A binding site made almost entirely of helices poses a mixed chemical problem. The backbone is largely occupied by its own hydrogen bonds, so a binder must mainly recognize side chains, and here methionine, leucine and valine lay among amides and charges of both signs. The nonpolar groups had to be covered without leaving their polar neighbors stripped of water and unpaired. The target was an antibiotic biosynthesis monooxygenase family protein from Desulfobacteraceae, and the binder was an antibody Fv. All structures and effects on binding described here came from computation rather than experiment.

The target sequence was: MPVKVVIKRKFKNPDIPKISQMLVQARTNAMHEQGYISSETLRGCENPNEIVVLSMWEEKKDWDNFKDCSTRRELEAVFAEMLEAPAEAVVYRMGMGAP

The starting design was: VH: EVQLVESGGGLIQPGGSLRLSCAASGLKVQAYDYSWVRQAPGKGLEWVSVIYVDGSTDYADSVKGRFTISRDNSKNTLYLQMNSLRAEDTAVYYCARHFIPLISWGQGTLVTVSS VL: DIQMTQSPSSLSASVGDRVTITCQASQDISDYLNWYQQKPGKAPKLLIYDATRLKTGVPSRFSGSGSGTDFTFTISSLQPEDIATYYCQQSLDSPLTFGQGTRLEIK

Backbone model:
């Protein structure tokens, strides 16, 4: 069953070109992984330092595999140096009903 | 983890050709930009070429028209085709993965161009 | 092309000393400036990116500062394992030019 992953990041001093480049790299890494469907990047209207990435995966296990891979860990370490607090990631199932 | 391993260096006469390989592991080669950087014996670092994720390339003026950077995604490998080699091309050649700066480097492969 | 000029070309210092290396760009490169360490016989290793950001796992005695055209790399307390050649490199525009390097030795 598809899942949607919501990642919220609040940056200390956003350098939008550099953050954009890093987010593009994050998407490029993800799009070559098993089960990747799509992603989109949102910037806070009230707080432009807040950036949210929504990604969609065919199954939760596909996200779980990518979440812990070495290239994602490498990228998350670079993000961590730029963040006010650790990134928040929450996984949601698609839909409301039982089969 | 992430590793880059160069190979294909050796001794070649002026005017000859070599193809260097950079085998990547721990990542998908198509997900990053890559550069070749060389270092002549006892000298500093000189950028040679880049290949971007979108497949576009660029070269230092000293190698334009003679060197071609490429990648083969199915083999997870980058290449540097070097033609019309000159003595001044003698160097250790490194491949390096970009993430903004050159973050991961291979161990280097020596190319010696000499009669 | 953007030229990068490092100073000094070589220096010798004692364990525990504060070491400073400078790098000057021929035009404004904002903070697109990186510092690499290369030990004899080894590939270069990234220490600092975007002028001031320490790569994960690099000891905190290393630091960088500056923006625009003038940049500084500092080792706050020199250790024996810091013997190396250090390079600055601009990453604003192709060709991605390096400084000529600074060879650091221990007295």
């Amino acid at each position: 069953m598809p899942v949607k992953v919501v990642i919220k990041r609040k940056f200390k001093n956003p350098d939008i070109p550099k953050i954009s480049q890093m987010l593009v790299q994050a998407r490029t890494n993800a799009m070559h992984e098993q089960g990747y469907i799509s992603s989109e990047t949102l910037r806070g209207c009230e707080n432009p330092n807040e950036i949210v990435v929504l990604s969609m995966w065919e199954e939760k296990k596909d996200w779980d595999n990518f979440k812990d891979c070495s290239t994602r860990r490498e990228l998350e370490a670079v993000f961590a140096e730029m963040l006010e607090a650790p990134a928040e990631a929450v996984v949601y199932r698609m839909g409301m009903g039982a089969p | 983890e992430v590793q880059l391993v160069e190979s294909g260096g050796g001794l070649i006469q002026p005017g000859g050709s070599l193809r260097l390989s950079c085998a990547a592991s721990g990542l998908k080669v198509q997900a990053y930009d890559y550069s070749w950087v060389r270092q002549a014996p006892g000298k500093g670092l000189e950028w040679v070429s880049v290949i971007y994720v979108d497949g576009s390339t660029d070269y230092a003026d000293s190698v334009k028209g003679r060197f071609t950077i490429s990648r083969d995604n199915s083999k997870n490998t980058l290449y540097l085709q070097m033609n019309s080699l000159r003595a001044e091309d003698t160097a250790v050649y490194y491949c390096a993965r970009h993430f903004i700066p050159l973050i991961s480097w291979g161990q280097g492969t020596l190319v010696t161009v000499s009669s | 092309d953007i030229q990068m000029t490092q100073s000094p070309s070589s220096l010798s210092a004692s364990v525990g000393d504060r070491v400073t290396i400078t790098c000057q760009a021929s035009q404004d490169i904002s903070d697109y400036l990186n510092w690499y360490q290369q030990k004899p016989g080894k590939a270069p290793k990234l220490l600092i990116y975007d002028a001031t950001r320490l790569k994960t796992g690099v000891p905190s005695r290393f630091s960088g500062s500056g923006s625009g055209t003038d940049f500084t790399f500092t080792i706050s307390s020199l250790q024996p394992e810091d013997i190396a050649t250090y390079y600055c490199q601009q990453s604003l525009d192709s060709p991605l030019t390096f400084g000529q390097g600074t060879r650091l030795e221990i007295k």

Binder residues are marked HC (heavy chain) or LC (light chain) and numbered sequentially along each chain; unmarked residues belong to the target. A script chose the edits, and each candidate was built on the current lead and compared with it.

The first candidate carried HC F99P, in CDR-H3, and predicted binding was greatly reduced. HC Phe99 had packed against Gln25 and Leu75, whereas the proline variant could not be placed reliably on the target. Proline both removes the aromatic ring and restricts the backbone, and either change could have been responsible.

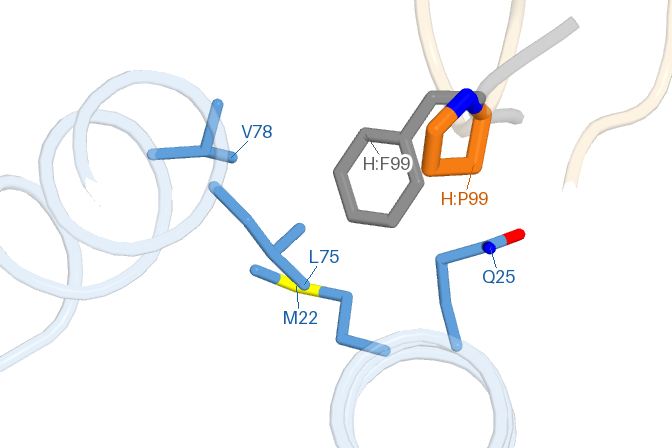
HC F99P is shown with the old side chain in gray, the new one in orange, and target residues Met22, Gln25, Leu75 and Val78 in blue. Each close-up shows one of several predicted models, with close polar atoms joined by dashes; a bond that most other predictions lack is treated as absent in the text.

With LC R53S, in CDR-L2, predicted binding was essentially unchanged, and the edit was not kept. The arginine had rested against Met82, while the shorter serine made no lasting contact. That packing therefore seemed to contribute little.

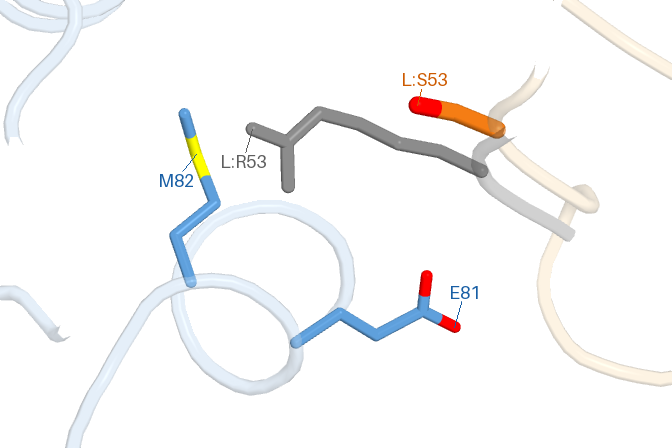
LC R53S is shown with target residues Glu81 and Met82.

LC T56S, in the same loop, left the candidate about level with the current lead by the score and was not adopted. Removing the threonine's methyl group cost the contact with Ala77, which was apparently dispensable.

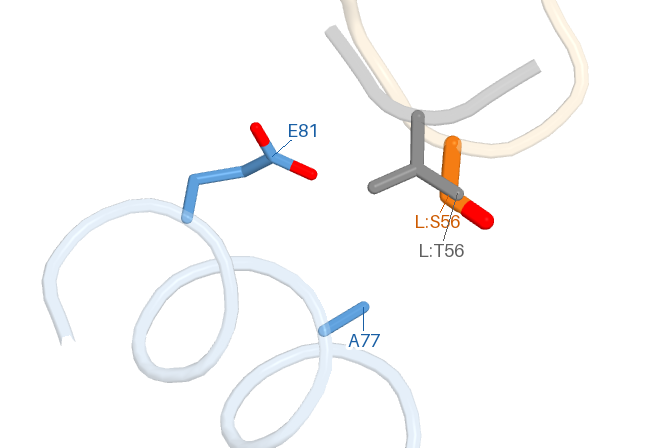
LC T56S is drawn beside target residues Ala77 and Glu81.

The predicted effect of HC I100R, in CDR-H3, was negative. The isoleucine had lain against Gln21 and Met22, and with arginine the model found no dependable binding arrangement. A long, charged side chain was probably a poor match for this partly nonpolar surface.

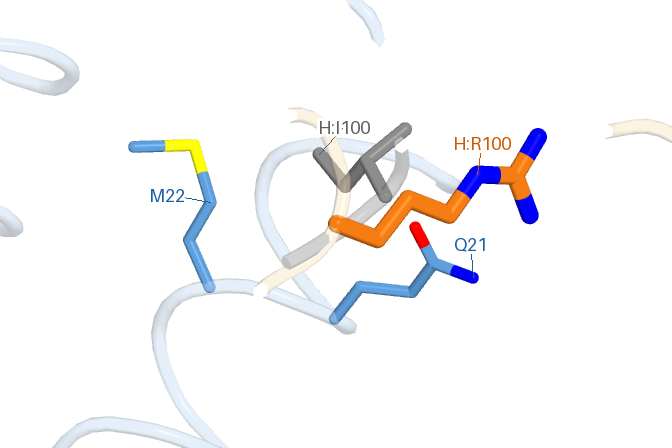
HC I100R appears with target residues Gln21 and Met22.

The next candidate combined HC L27Y, LC Y32L and LC T56I, and the modelled interface deteriorated sharply. Beforehand, HC Leu27 in CDR-H1 had grazed Thr71, LC Tyr32 in CDR-L1 had packed against Lys18, and LC Thr56 had met Ala77. The variant's placement was too uncertain to assign new contacts, and the loss could not be traced to any one edit.

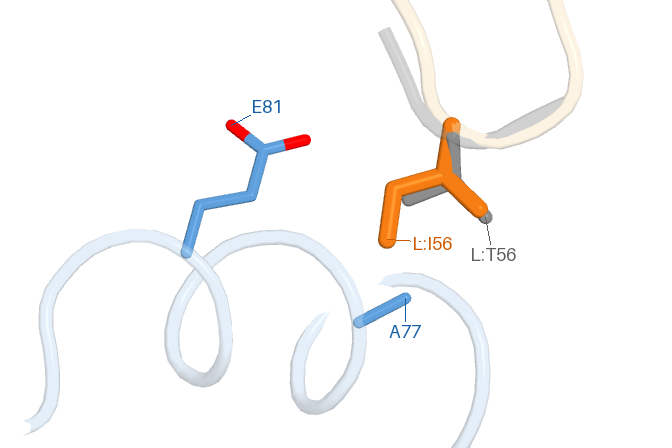
LC T56I is shown near target residues Ala77 and Glu81.

The framework edit LC Y49D reduced predicted binding. The tyrosine had covered Val78, and no trustworthy complex emerged with aspartate. A short carboxylate would be expected to shield a valine poorly, and it may also have been repelled by nearby Glu81.

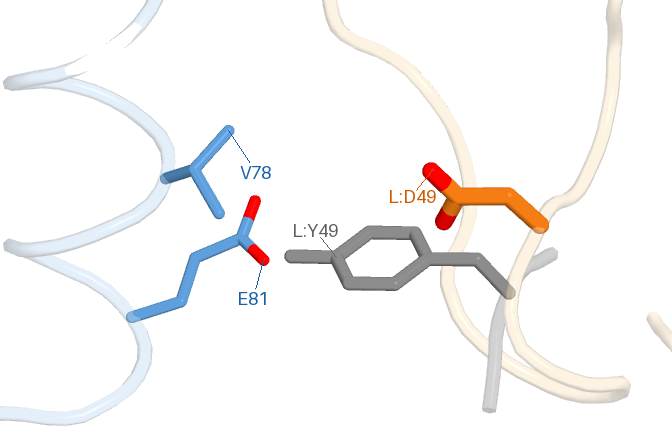
LC Y49D is drawn with target residues Val78 and Glu81.

HC F99Y gave a candidate that was inferior by the score. The phenylalanine's packing against Gln25 and Leu75 gave way to an uncertain binding geometry. Since tyrosine differs only by a hydroxyl group, the result suggested little tolerance for added bulk or polarity at the tip of the ring.

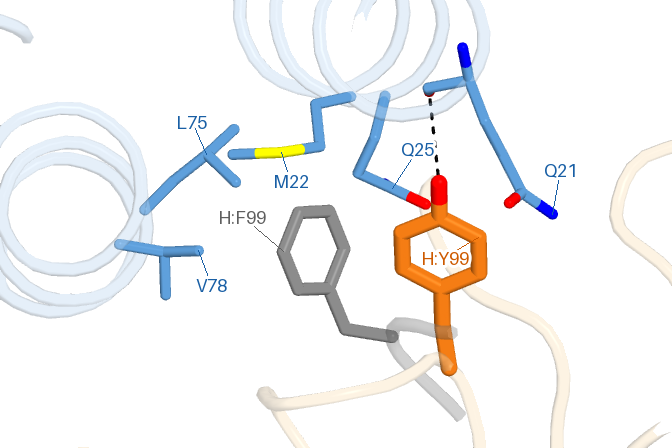
HC F99Y is shown among target residues Gln21, Met22, Gln25, Leu75 and Val78.

HC R97K, at the base of CDR-H3, had a strongly negative predicted effect. HC Arg97 had formed a salt bridge with Glu74, but the lysine variant had no well-defined position on the target. Positive charge alone was evidently insufficient, perhaps because the pairing depended on the reach of arginine and the hydrogen-bonding geometry of its flat guanidinium group.

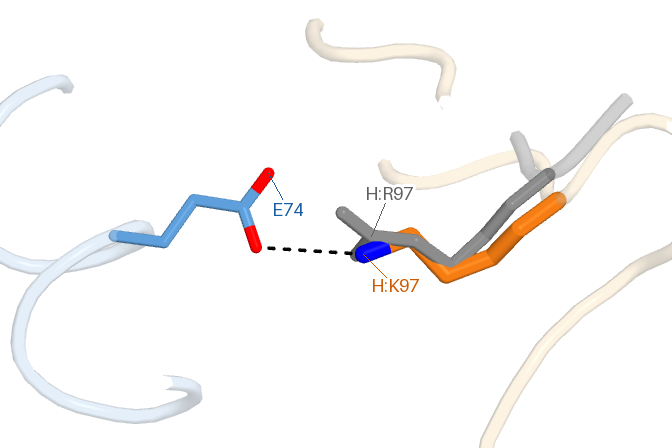
HC R97K is shown beside target residue Glu74.

When HC G26L, HC Y32G and LC Y32Q were introduced together, predicted binding was much reduced. In CDR-H1, HC Gly26 had lightly touched Ser70 and Thr71, while HC Tyr32 had packed against Gln25 and Asn29 and hydrogen-bonded to the latter. LC Tyr32 had lain against Lys18. No reliable contacts could be read afterward. Losing both aromatic rings was a plausible cause, although the edits were not separated.

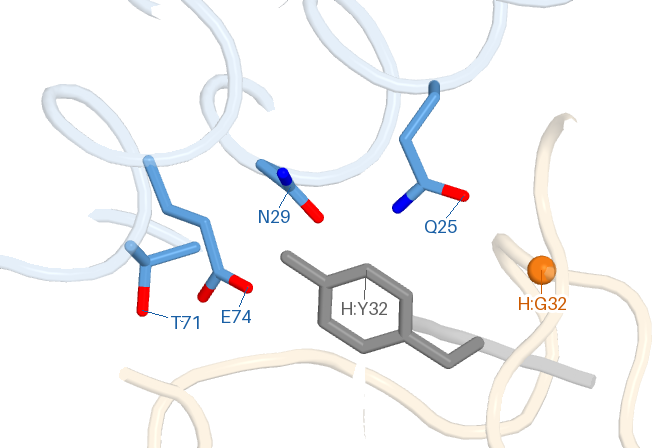
HC Y32G appears with target residues Gln25, Asn29, Thr71 and Glu74.

With HC L27A, in CDR-H1, the modelled interface improved, and this candidate became the current lead. Alanine only brushed Thr71, as leucine had done. Elsewhere, LC Arg53 gained a salt bridge with Asp15, and HC Ile100 lost its packing against Gln21. The local contacts did not explain the gain, though a smaller side chain may have let the loop settle differently.

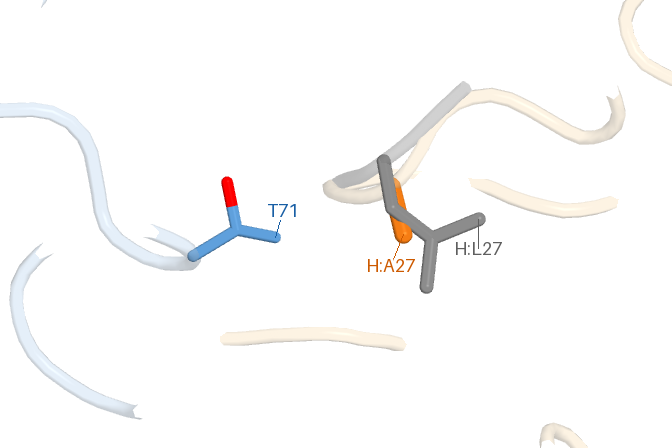
HC L27A is drawn next to target residue Thr71.

HC F99Y was then made on this new background, and the candidate was far inferior by the score. In the current lead, the phenylalanine sat among Met22, Gln25, Glu74, Leu75 and Val78. Tyrosine kept all of these except Met22 and added hydrogen bonds to the backbone of Glu74 and Leu75, while the bridge between LC Arg53 and Asp15 disappeared. The new bonds presumably failed to repay the cost of burying a hydroxyl against a helix whose backbone already had partners.

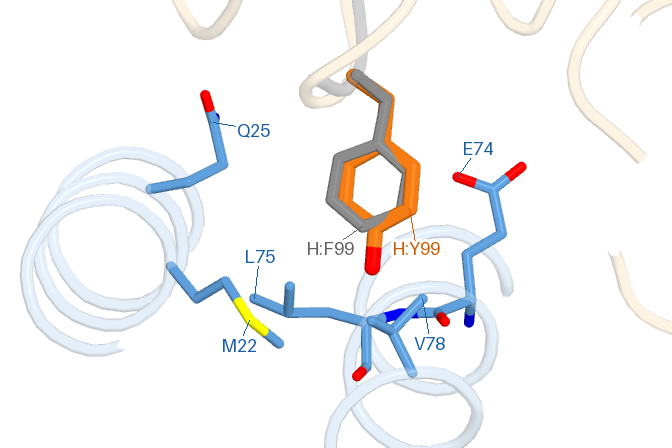
HC F99Y is shown with target residues Met22, Gln25, Glu74, Leu75 and Val78.

The predicted effect of HC P101A, in CDR-H3, was positive, and the edit joined HC L27A in the current lead. Neither proline nor alanine held a steady contact with the target. However, neighboring HC Ile100 now packed against Val78, and LC Arg53 lost its bridge to Asp15. Releasing the proline's backbone constraint may have allowed the loop to fit the nonpolar surface more closely.

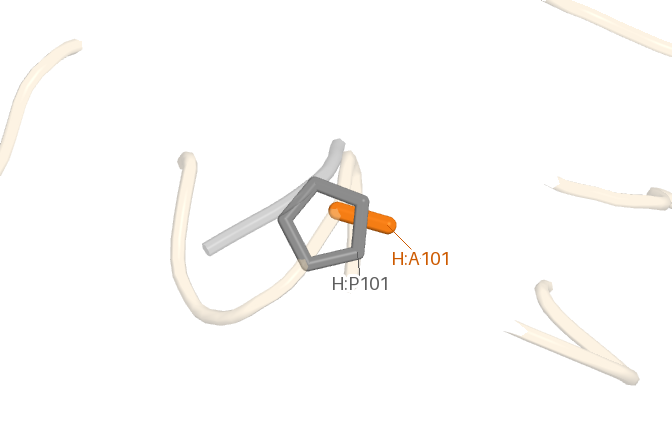
HC P101A is shown with no target residue close enough to be drawn.

LC S91E, in CDR-L3, had a roughly neutral predicted effect and was not retained. Neither side chain engaged the target consistently, so the added charge probably had little to gain or disturb there.

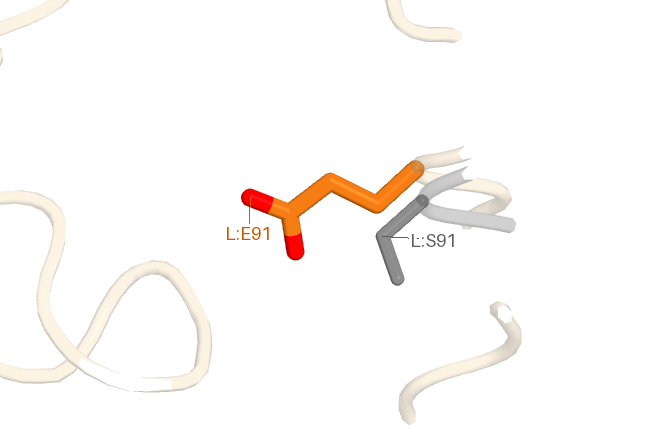
LC S91E appears alone, as no target residue lay near enough to include.

A candidate bearing HC R97Q, LC Y49H and LC D50G showed a severe deterioration of the modelled interface. The current lead had salt bridges from HC Arg97 to Glu74 and from LC Asp50, in CDR-L2, to Lys18, while LC Tyr49 by now only skimmed Val78. The variant could not be positioned with confidence. Removing the binder's charge from both bridges was a likely cause, but each edit's share remained unknown.

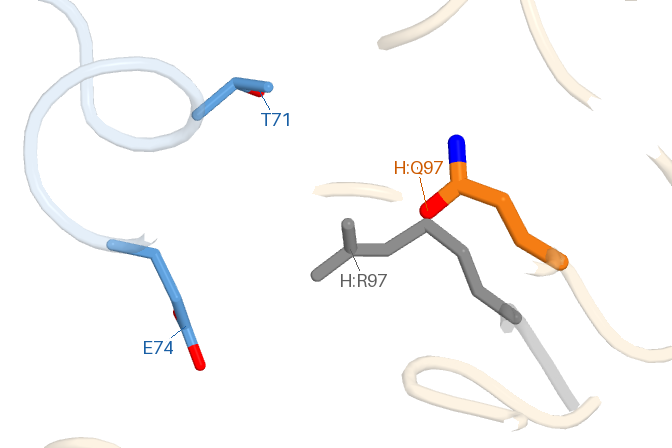
HC R97Q is drawn with target residues Thr71 and Glu74.

Together, HC Y32K, LC Y49W and LC R53K greatly reduced predicted binding. HC Tyr32 had packed against Gln25, Asn29 and Thr71 and hydrogen-bonded to Asn29, whereas LC Tyr49 had only a marginal contact with Val78 and LC Arg53 had no stable partner. The new complex was too uncertain to interpret. The earlier contacts made the loss of HC Tyr32 a natural suspect, although the bulky tryptophan or the other lysine could also have contributed.

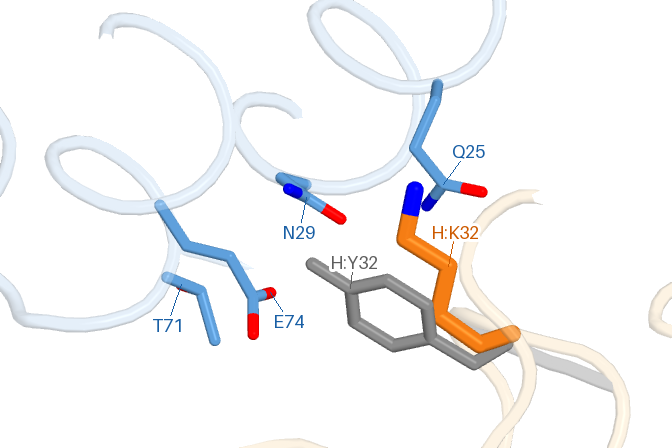
HC Y32K is laid onto the earlier design's pose, with target residues Gln25, Asn29, Thr71 and Glu74.

The combination of HC G26F, HC A31Q and HC I103V improved predicted binding, and all three edits entered the current lead. In CDR-H1, HC Gln31 kept the backbone hydrogen bond that alanine had made to Gln25. It also packed against Asn29 and His32 and hydrogen-bonded to Glu33 and the backbone of Asn29. HC Phe26, like the glycine before it, scarcely reached Ser70 and Thr71, and HC Val103 in CDR-H3 touched Glu74 more lightly than isoleucine had. LC Asp31 regained a salt bridge with Lys18 seen in the starting design. The glutamine's longer reach and its amide, both donor and acceptor, plausibly suited this polar patch, but no candidate isolated its contribution.

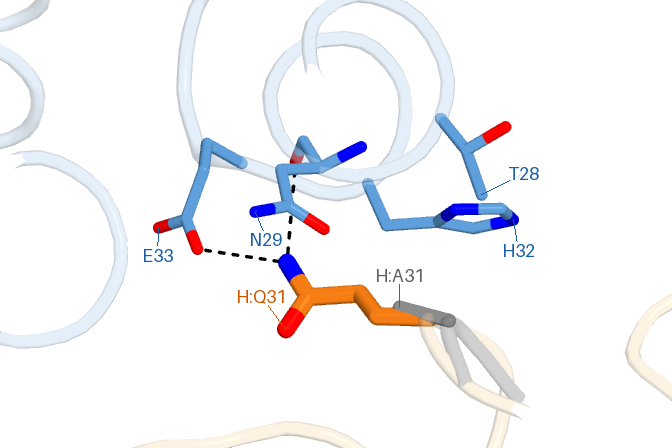
HC A31Q is shown with target residues Thr28, Asn29, His32 and Glu33.

After HC I100T, predicted binding was about the same, and the current lead kept its isoleucine. Both side chains packed against Val78. Threonine shares isoleucine's branching at the beta carbon, which may have preserved enough of the fit despite its greater polarity.

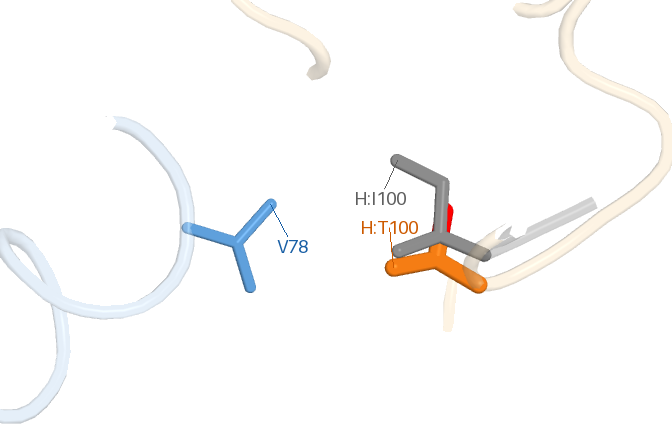
HC I100T is drawn beside target residue Val78.

The best design overall thus carried HC G26F, HC L27A, HC A31Q, HC P101A and HC I103V, with the light chain unaltered. It was far superior to the starting design by the score, and its interface was modelled with confidence.

Its sequence was: VH: EVQLVESGGGLIQPGGSLRLSCAASFAKVQQYDYSWVRQAPGKGLEWVSVIYVDGSTDYADSVKGRFTISRDNSKNTLYLQMNSLRAEDTAVYYCARHFIALVSWGQGTLVTVSS VL: DIQMTQSPSSLSASVGDRVTITCQASQDISDYLNWYQQKPGKAPKLLIYDATRLKTGVPSRFSGSGSGTDFTFTISSLQPEDIATYYCQQSLDSPLTFGQGTRLEIK

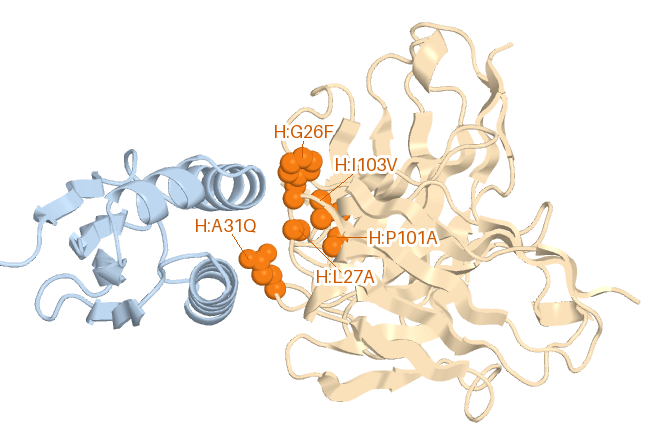
The whole final complex is shown with the target in pale blue, the binder in pale orange, and side chains that differ from the start as orange spheres.

Taken together, the predictions favored a nonpolar center flanked by well-matched polar groups. Single edits gave the clearest support to phenylalanine at HC 99, against Met22, Leu75 and Val78, and to arginine at HC 97, paired with Glu74. They also favored a compact, uncharged side chain at HC 100, and tyrosine over aspartate at LC 49, which in the final model hydrogen-bonded to Glu81. Alanine was preferred at HC 27 and HC 101, probably through effects on loop shape. Contacts and combined edits gave less direct support to HC Gln31 and HC Tyr32 along the polar stretch from Gln25 to Glu33, and to LC Asp31 and LC Asp50 beside Lys18. HC Lys28, HC Gln30 and HC Val53 also met that polar stretch but were never varied.

The predictions disfavored proline or tyrosine at HC 99, lysine at HC 97, arginine at HC 100, and combinations that removed interface tyrosines or salt bridges, while the single edits at LC 53, LC 56 and LC 91 made little difference. At the center of this site, neither a conservative substitution nor an added hydrogen bond ensured that predicted binding would be preserved.